Nanobody substitutions against a nucleoside-diphosphate kinase from unclassified Bacillota

The target is a nucleoside-diphosphate kinase from unclassified Bacillota; the sequence may be one domain of it.

Target sequence: MASRTFIMLKPDAIEKSLENEILAFFKDYGIEVVRWKTVTVDEPLIMSHYQEIIDRLNLPDFPNRIRAYFVGKTVRIFEMESKENNVVAKVRELIGTTDPSKAGADTIRGKYSNDSMELAKQQERLVHNLIHASDSDENAYKEIELWFK

Starting nanobody, numbered sequentially along the chain: DVQLVESGGGLVQAGGSLRVSCAASGRTLFIEQEGWFRQAPGKEREFVAAILYGLRYTYYADSVKGRFTISRDSAKNTVYLQMNSLKPEDTAVYYCAASLYGNRKLLGKAGGYDYWGQGTQVTVSS

Predicted structure:
């Protein structure tokens, strides 16, 4: 059975019109789109998406930074598929590290984002790192259900 | 909501060409796929062609490959179907369709589309 994962092109990727470049990056590795949708993000949806991270970090300003980055903005969501078993791990490898300034030049974040965690901290915001990908098979299932419901 | 209006149908001789158009209005930013279907009298509606909005991917029924081309003009929110080498078998009412959801398995199926135009008649004479 083909393996599945969830990705979301974040507002910065949409504003830079990077959709085709990013999806072509995955297609080169046999990772293909199954379902897709354009979404205007509302607060309940994005808070549900981030709830485990919000609870774990327990940082007073983190939810506000999520609102600033996402609420009212346009994202594109994708259910992705590969014939190989480890698509979740492979997609995360291809997107690179959370901090684009430390991501390899052959990753999506390293190639297309000019932001950094240091700059984001100075500006008191989330880092603009283009893309979210599920971190486990369990979360891929949950995120697909949440965003495509 | 999305509204779709077809135009450009008519009568054409076999071997000829015709272009039909589908103008979209309403929530067009959220359209993920658009397609053309056709229906001859007494037959079920059949898939002709689809284009994935923003992905530059096109898909065709086997019966029209090489003869028909689907394209999109983003500035006009209009999808075109250029039909060349027309045959009497191409005679039908042509419907454009759109969906706010992309699903690769449903690109060629009417169930993959939520919004439909009123149709435009194409008649290919012998």
């Amino acid at each position: 059975m083909a393996s599945r994962t969830f990705i979301m092109l974040k507002p910065d990727a949409i504003e830079k019109s990077l959709e085709n470049e990013i999806l072509a990056f995955f297609k080169d590795y046999g990772i293909e789109v199954v379902r897709w949708k354009t979404v205007t993000v509302d607060e309940p949806l994005i808070m549900s998406h981030y709830q485990e991270i919000i609870d774990r970090l327990n940082l007073p300003d983190f939810p506000n930074r999520i609102r600033a980055y996402f609420v009212g903005k346009t994202v594109r969501i994708f259910e992705m598929e590969s014939k190989e078993n480890n698509v979740v791990a492979k997609v995360r490898e291809l997107i690179g590290t959370t901090d684009p300034s430390k991501a390899g030049a052959d990753t999506i974040r390293g190639k297309y984002s000019n932001d950094s965690m240091e700059l984001a901290k100075q500006q008191e915001r989330l880092v603009h790192n283009l893309i979210h990908a599920s971190d486990s098979d369990e979360n891929a299932y949950k995120e697909i259900e949440l965003w495509f419901k | 909501d999305v509204q779709l209006v077809e135009s450009g149908g008519g009568l054409v001789q076999a071997g000829g060409s015709l272009r039909v158009s589908c103008a979209a209005s309403g929530r067009t930013l959220f359209i993920e796929q658009e397609g053309w279907f056709r229906q001859a009298p007494g037959k079920e509606r059949e898939f002709v062609a689809a284009i994935l909005y923003g992905l530059r991917y096109t898909y065709y029924a086997d019966s029209v490959k090489g003869r028909f081309t689907i394209s999109r003009d983003s500035a006009k929110n209009t999808v075109y179907l250029q039909m060349n080498s027309l045959k009497p078998e191409d005679t039908a009412v042509y419907y454009c369709a759109a969906s706010l959801y992309g699903n690769r398995k449903l690109l060629g199926k009417a169930g993959g589309y939520d919004y439909w135009g009123q149709g435009t008649q194409v008649t290919v004479s012998s």

The structures and binding outcomes described here are all computed by a structure prediction model, and none has been measured.

The first mutant carries N103→P + R104→K, both in CDR3, and it is expected to be a weaker binder than the starting nanobody, which therefore remains the working design. The lysine keeps the positive charge of R104, while the proline replaces a polar side chain with a rigid, nonpolar one. Neither the starting nanobody nor the mutant is placed on the target in a way the model trusts, so contacts cannot explain the drop.

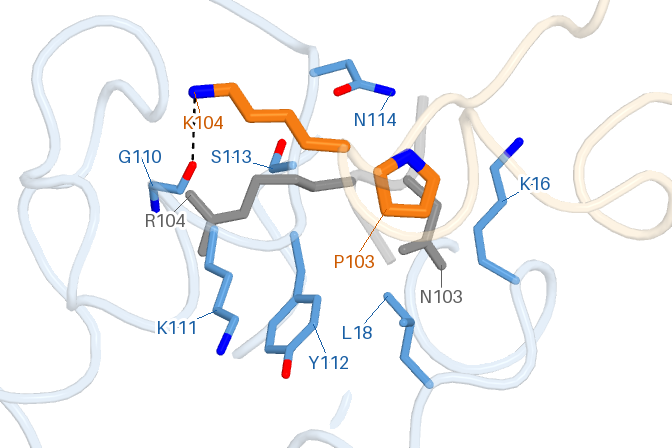
R104→K + N103→P with the old binder laid onto the new pose, near target residues K16, L18 and G110 to N114; the old side chains are gray, the new ones orange and the target's residues blue. Each close-up shows one of several predicted models, with close polar atoms joined by dashes; the description keeps to bonds found in a majority of the models.

With E32→Q in CDR1 + N103→W in CDR3, predicted binding is again weaker than that of the working design, which is kept. The first substitution removes a negative charge but stays polar; the second puts a large aromatic ring where a small polar side chain was. The model still gives no dependable placement before or after, so the loss can't be traced to either one.

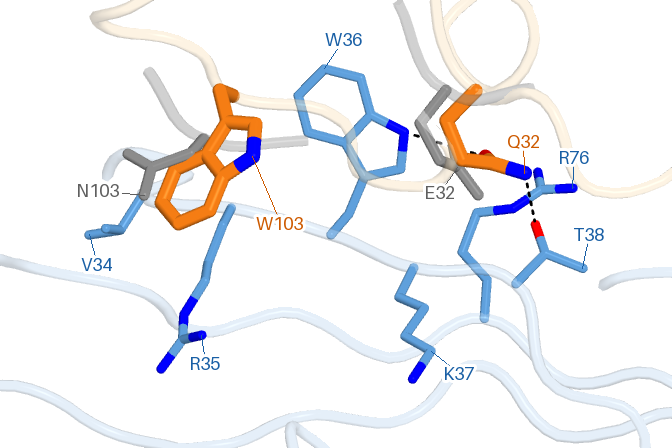
E32→Q + N103→W, with target residues V34, R35, W36, K37, T38 and R76.

Y101→G + G102→Y moves a tyrosine one place along CDR3, and predicted affinity falls. The working design is unchanged. The composition of the loop stays the same, but position 101 loses its side chain and position 102 gains a bulky aromatic one. Without a reliable pose on either side of the comparison, the cause stays open.

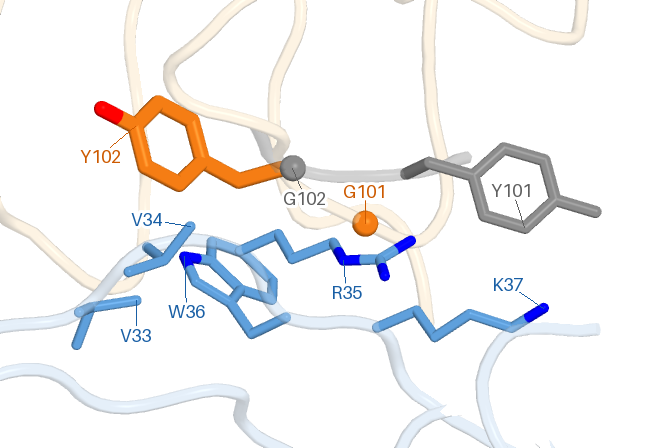
G102→Y + Y101→G, with target residues V33 to K37.

The mutant L55→H + R104→Y changes CDR2 and CDR3 together, and it shows a predicted loss against the working design, which is not replaced. Histidine is more polar than the leucine it replaces, and tyrosine gives up arginine's positive charge. Neither design has a placement firm enough to say what these residues touch, so the contacts offer no reason.

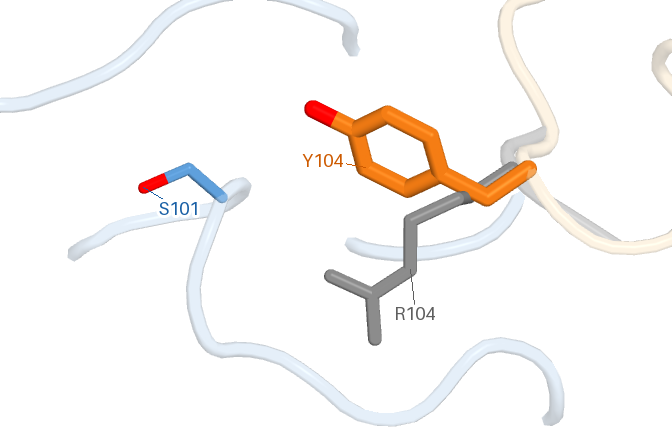
R104→Y with the old binder laid onto the new pose, near target residue S101.

G54→L, a single substitution in CDR2, gives a much stronger predicted binder, and it becomes the working design. Glycine has no side chain to offer. The leucine is modelled against L23, W36 and F78 of the target, and the complex now has a pose the model trusts. The likely reason is that a greasy side chain suits this nonpolar, partly aromatic patch. Since nothing else changes, the predicted gain belongs to this position.

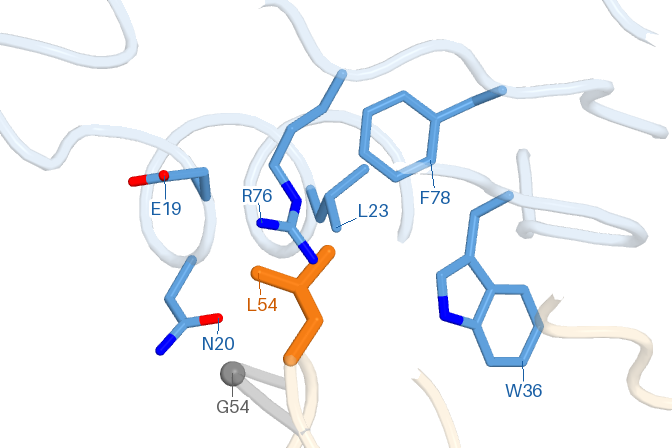
G54→L, with target residues E19, N20, L23, W36, R76 and F78.

L54→Y + G102→K is tested on that new background, and predicted binding becomes far weaker, so the working design stays. Before the change, L54 rests on the target's L23, W36 and F78, and the backbone of G102 hydrogen-bonds with the backbone of the target's W36. In the mutant the trusted pose is gone, and these contacts with it. Tyrosine is bulkier and more polar than leucine, and lysine adds length and charge, but the pair does not show which one does the harm.

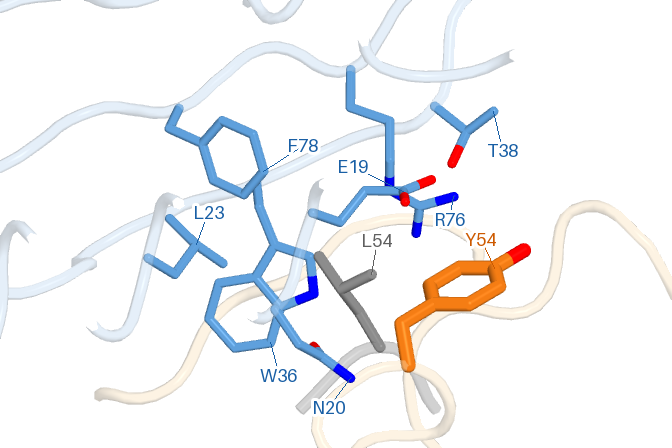
L54→Y with the mutant laid onto the earlier design's pose, near target residues E19, N20, L23, W36, T38, R76 and F78.

F30→L in CDR1 + G102→L in CDR3 also brings a large predicted loss, and the working design is kept. F30 had been lying against the target's T38, and G102 again supplies the backbone hydrogen bond to W36. Neither contact survives in a pose the model stands behind. One substitution trades an aromatic ring for a smaller aliphatic group and the other adds a side chain where there was none; their effects cannot be separated here.

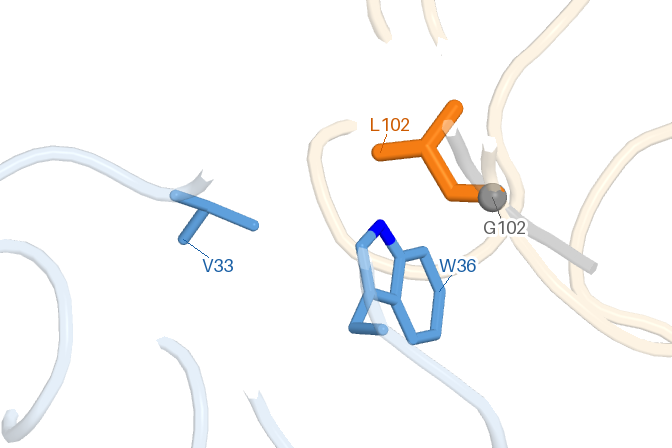
G102→L, with target residues V33 and W36.

L52→S, in CDR2, leaves predicted affinity about level, and the working design is not changed. The leucine touches the target's W36, and the smaller, polar serine still does. Nearby, the binder's L55 picks up contacts with V33 and W36. That added nonpolar contact may make up for the lost bulk at position 52, which would explain why so different a side chain costs so little.

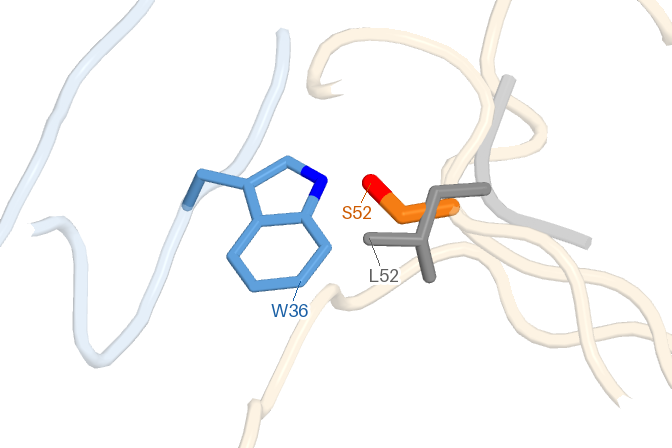
L52→S, with target residue W36.

When L52→Y is combined with N103→L, the mutant is expected to be a far weaker binder, and the working design stands. L52 had been in contact with the target's W36 and N103 with its R35; the model no longer gives a firm placement for either replacement. Tyrosine is much larger than the leucine or serine seen at position 52, so crowding is possible, but the change at N103 could equally be responsible.

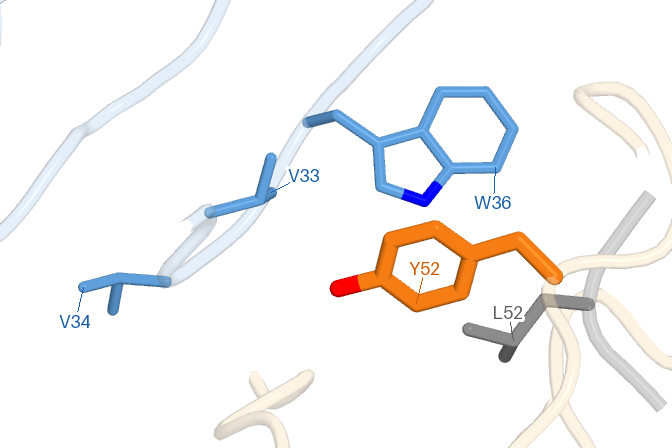
L52→Y, with target residues V33, V34 and W36.

Y101→I + R104→V, both in CDR3, produces a large predicted gain and becomes the working design. Y101 had hydrogen-bonded to the target's K37 and lain against it; I101 keeps the packing and adds F148. The side chain of R104 had reached the backbone of V33, a bond that valine cannot make, but the backbone pairing with V34 remains and V104 now packs against V34 and W36. The trade of polar contacts for nonpolar ones probably suits these hydrophobic neighbors. How much each substitution contributes is unknown.

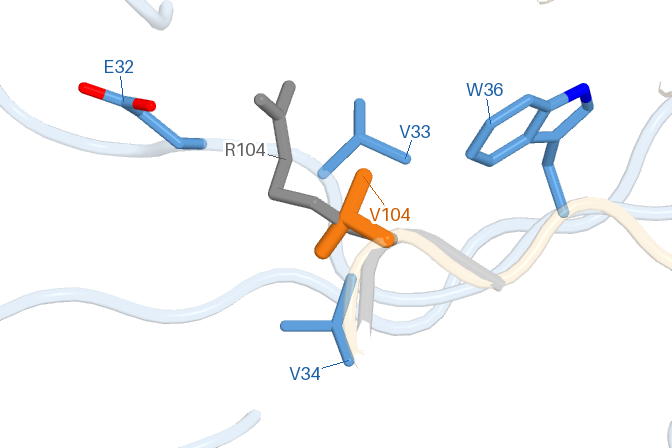
R104→V, with target residues E32, V33, V34 and W36.

E32→Q + K105→Y gives no clear change in predicted binding, so the working design is retained. E32 hydrogen-bonds with the target's W36 and T38 and forms a salt bridge with R76; Q32 keeps hydrogen bonds to all of these residues but loses the charge pairing. K105 has a salt bridge with E81 but lies near the like-charged R4, whereas Y105 hydrogen-bonds to E81 and still packs on V34. The preserved polar contacts plausibly account for the even result, despite some lost packing by L54 and L55.

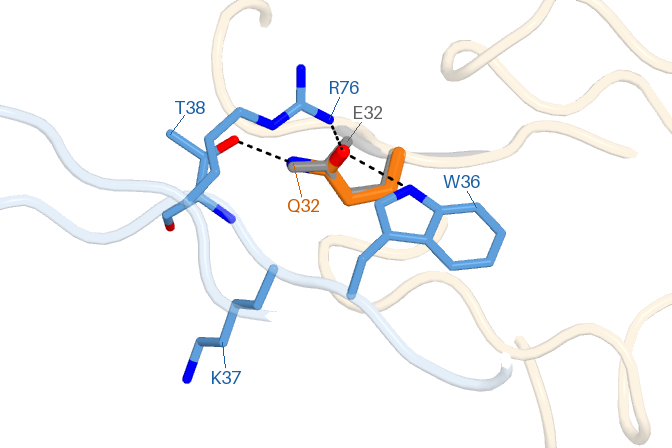
E32→Q, with target residues W36, K37, T38 and R76.

Q33→E, in CDR1, has a large predicted cost, and the working design stays in place. The change is small in size but adds a negative charge. Q33 makes only slight contact with the target's W36, and the mutant has no pose worth reading in detail. So little contact beforehand does not explain so big a drop, and the reason remains unclear.

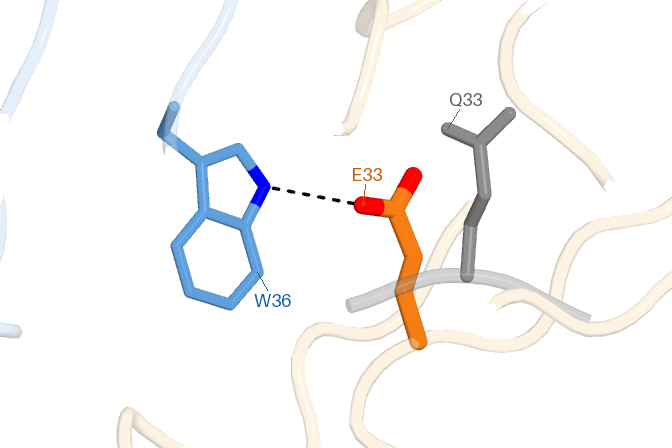
Q33→E, with target residue W36.

K105→Y on its own leaves predicted affinity essentially where it was, and the working design is kept. The tyrosine gives up the lysine's salt bridge with the target's E81 but hydrogen-bonds to that residue and packs against it, while keeping V34. It also removes the positive charge near R4. These gains and losses may roughly cancel. Set beside the paired mutant that also carried E32→Q, this result suggests that the glutamine costs little as well.

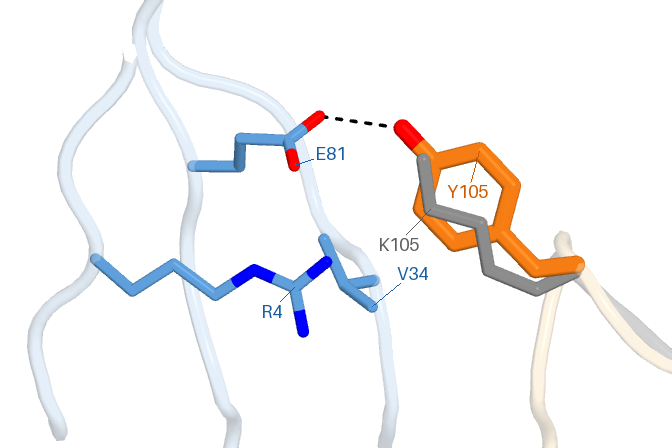
K105→Y, with target residues R4, V34 and E81.

G102→F tests position 102 alone, and predicted binding is far weaker; the working design remains. The backbone hydrogen bond to the target's W36 is still modelled, and the new ring even packs on W36. But V104 loses its own contact with W36, and K105 loses V34. A likely reading is that a bulky side chain here displaces its neighbors, so that its own added contact doesn't pay for what they lose.

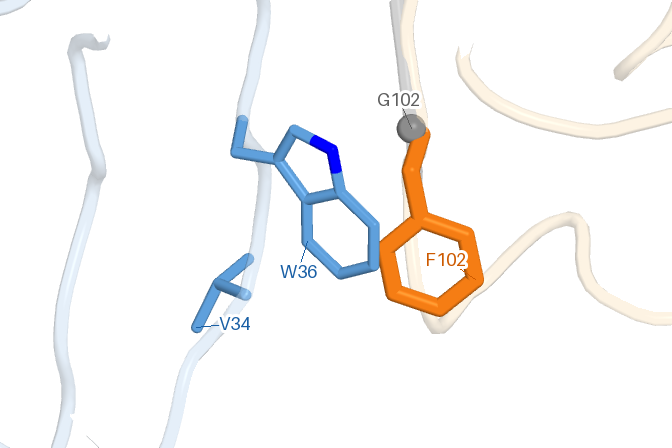
G102→F, with target residues V34 and W36.

L52→I + L55→N, both in CDR2, is predicted to bind about as well as the working design, which is not replaced. I52 keeps the contact with the target's W36. N55, polar where leucine was greasy, has no lasting contact of its own, and packing by L54 on E19 and K105 on V34 also disappears. That the prediction hardly moves suggests these contacts are not decisive, though two changes made together could mask each other.

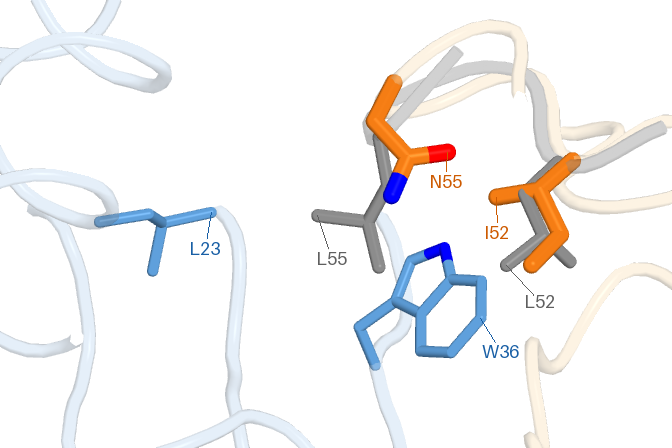
L52→I + L55→N, with target residues L23 and W36.

G102→R, again a single change in CDR3, makes the mutant a much weaker predicted binder, and the working design holds. The glycine's backbone bond to the target's W36 is no longer seen in any pose the model trusts. Arginine is long and charged, where phenylalanine was aromatic and uncharged, yet both do badly alone. What they share is bulk, which is probably what this position cannot accept.

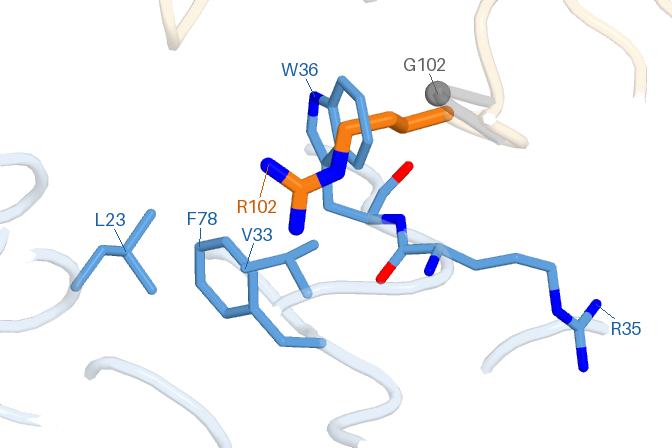
G102→R with the mutant laid onto the earlier design's pose, near target residues L23, V33, R35, W36 and F78.

L29→F in CDR1 + Y57→K in CDR2 yields a plain predicted gain, and this mutant becomes the working design. Neither original residue holds a steady contact with the target. F29 now packs on T38 and T74, while K57 ends up close to K27, a like charge that should not help. The contacts therefore point to the larger aromatic surface at position 29 as the likelier source, but the two substitutions were not tested apart.

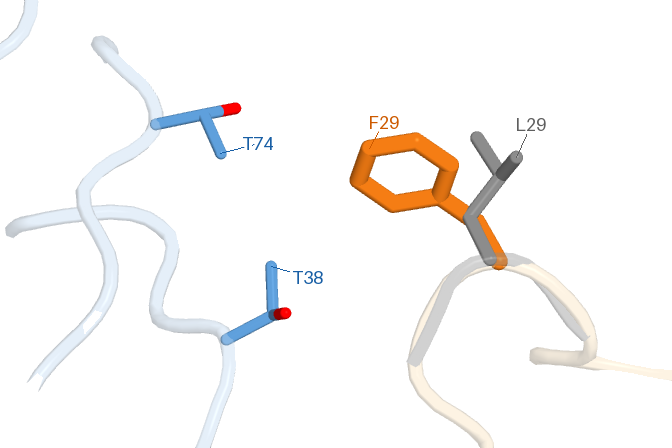
L29→F, with target residues T38 and T74.

L55→F, in CDR2, makes no real difference to predicted binding, and the working design is left as it is. L55 touches the target's W36; the larger, aromatic F55 touches W36 as well as L23 and V33. More nonpolar contact at this position does not translate into a predicted gain, and the contacts alone do not say why.

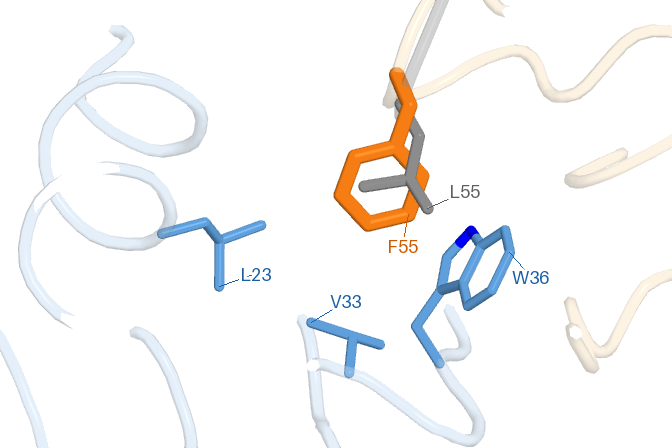
L55→F, with target residues L23, V33 and W36.

The best design overall is therefore the one carrying G54→L, Y101→I, R104→V, L29→F and Y57→K, and it is predicted to bind far more strongly than the starting nanobody.

Final design: DVQLVESGGGLVQAGGSLRVSCAASGRTFFIEQEGWFRQAPGKEREFVAAILYLLRKTYYADSVKGRFTISRDSAKNTVYLQMNSLKPEDTAVYYCAASLIGNVKLLGKAGGYDYWGQGTQVTVSS

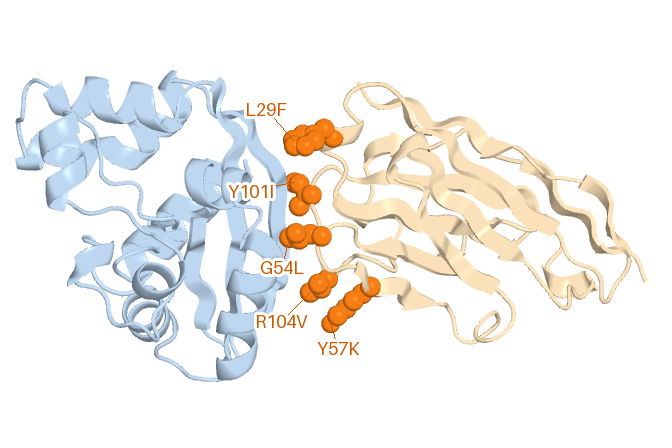
The whole final complex, with the target in pale blue, the binder in pale orange and the side chains that differ from the start as orange spheres.

What this target seems to want is a binder that covers W36 and the strand around it, from V33 to T38, with mostly nonpolar side chains and a few well-placed polar ones. The predictions most clearly favor leucine at position 54, against L23, W36 and F78; glycine there is much worse, and tyrosine was tried only alongside a change at G102. Position 102 should stay glycine, whose backbone bonds to W36: phenylalanine and arginine each bring a large predicted loss alone, and every other replacement came in a losing pair. Isoleucine at 101 and valine at 104 are favored together, next to K37, F148, V34 and W36, with no way yet to divide the credit.

In CDR1, position 32 needs a side chain that can hydrogen-bond with W36 and T38, and glutamate or glutamine appears to serve. Q33 is best left alone, since a negative charge there is predicted to be costly for reasons the contacts don't show. Phenylalanine at 29 looks useful beside T38 and T74, though it arrived with Y57→K, and a lysine at 57 near K27 has no evident benefit of its own. F30 also meets T38, but its value was never isolated.

Other positions are more forgiving. Position 105 can be lysine or tyrosine, both of which reach E81 and V34. Position 52 accepts leucine or serine, and apparently isoleucine; position 55 accepts leucine or phenylalanine, and perhaps asparagine. N103 lies against R35, and its replacements all came in losing pairs, so keeping it is the cautious choice. Above all, the predictions advise against adding bulk at 102 or leaving 54 without a greasy side chain.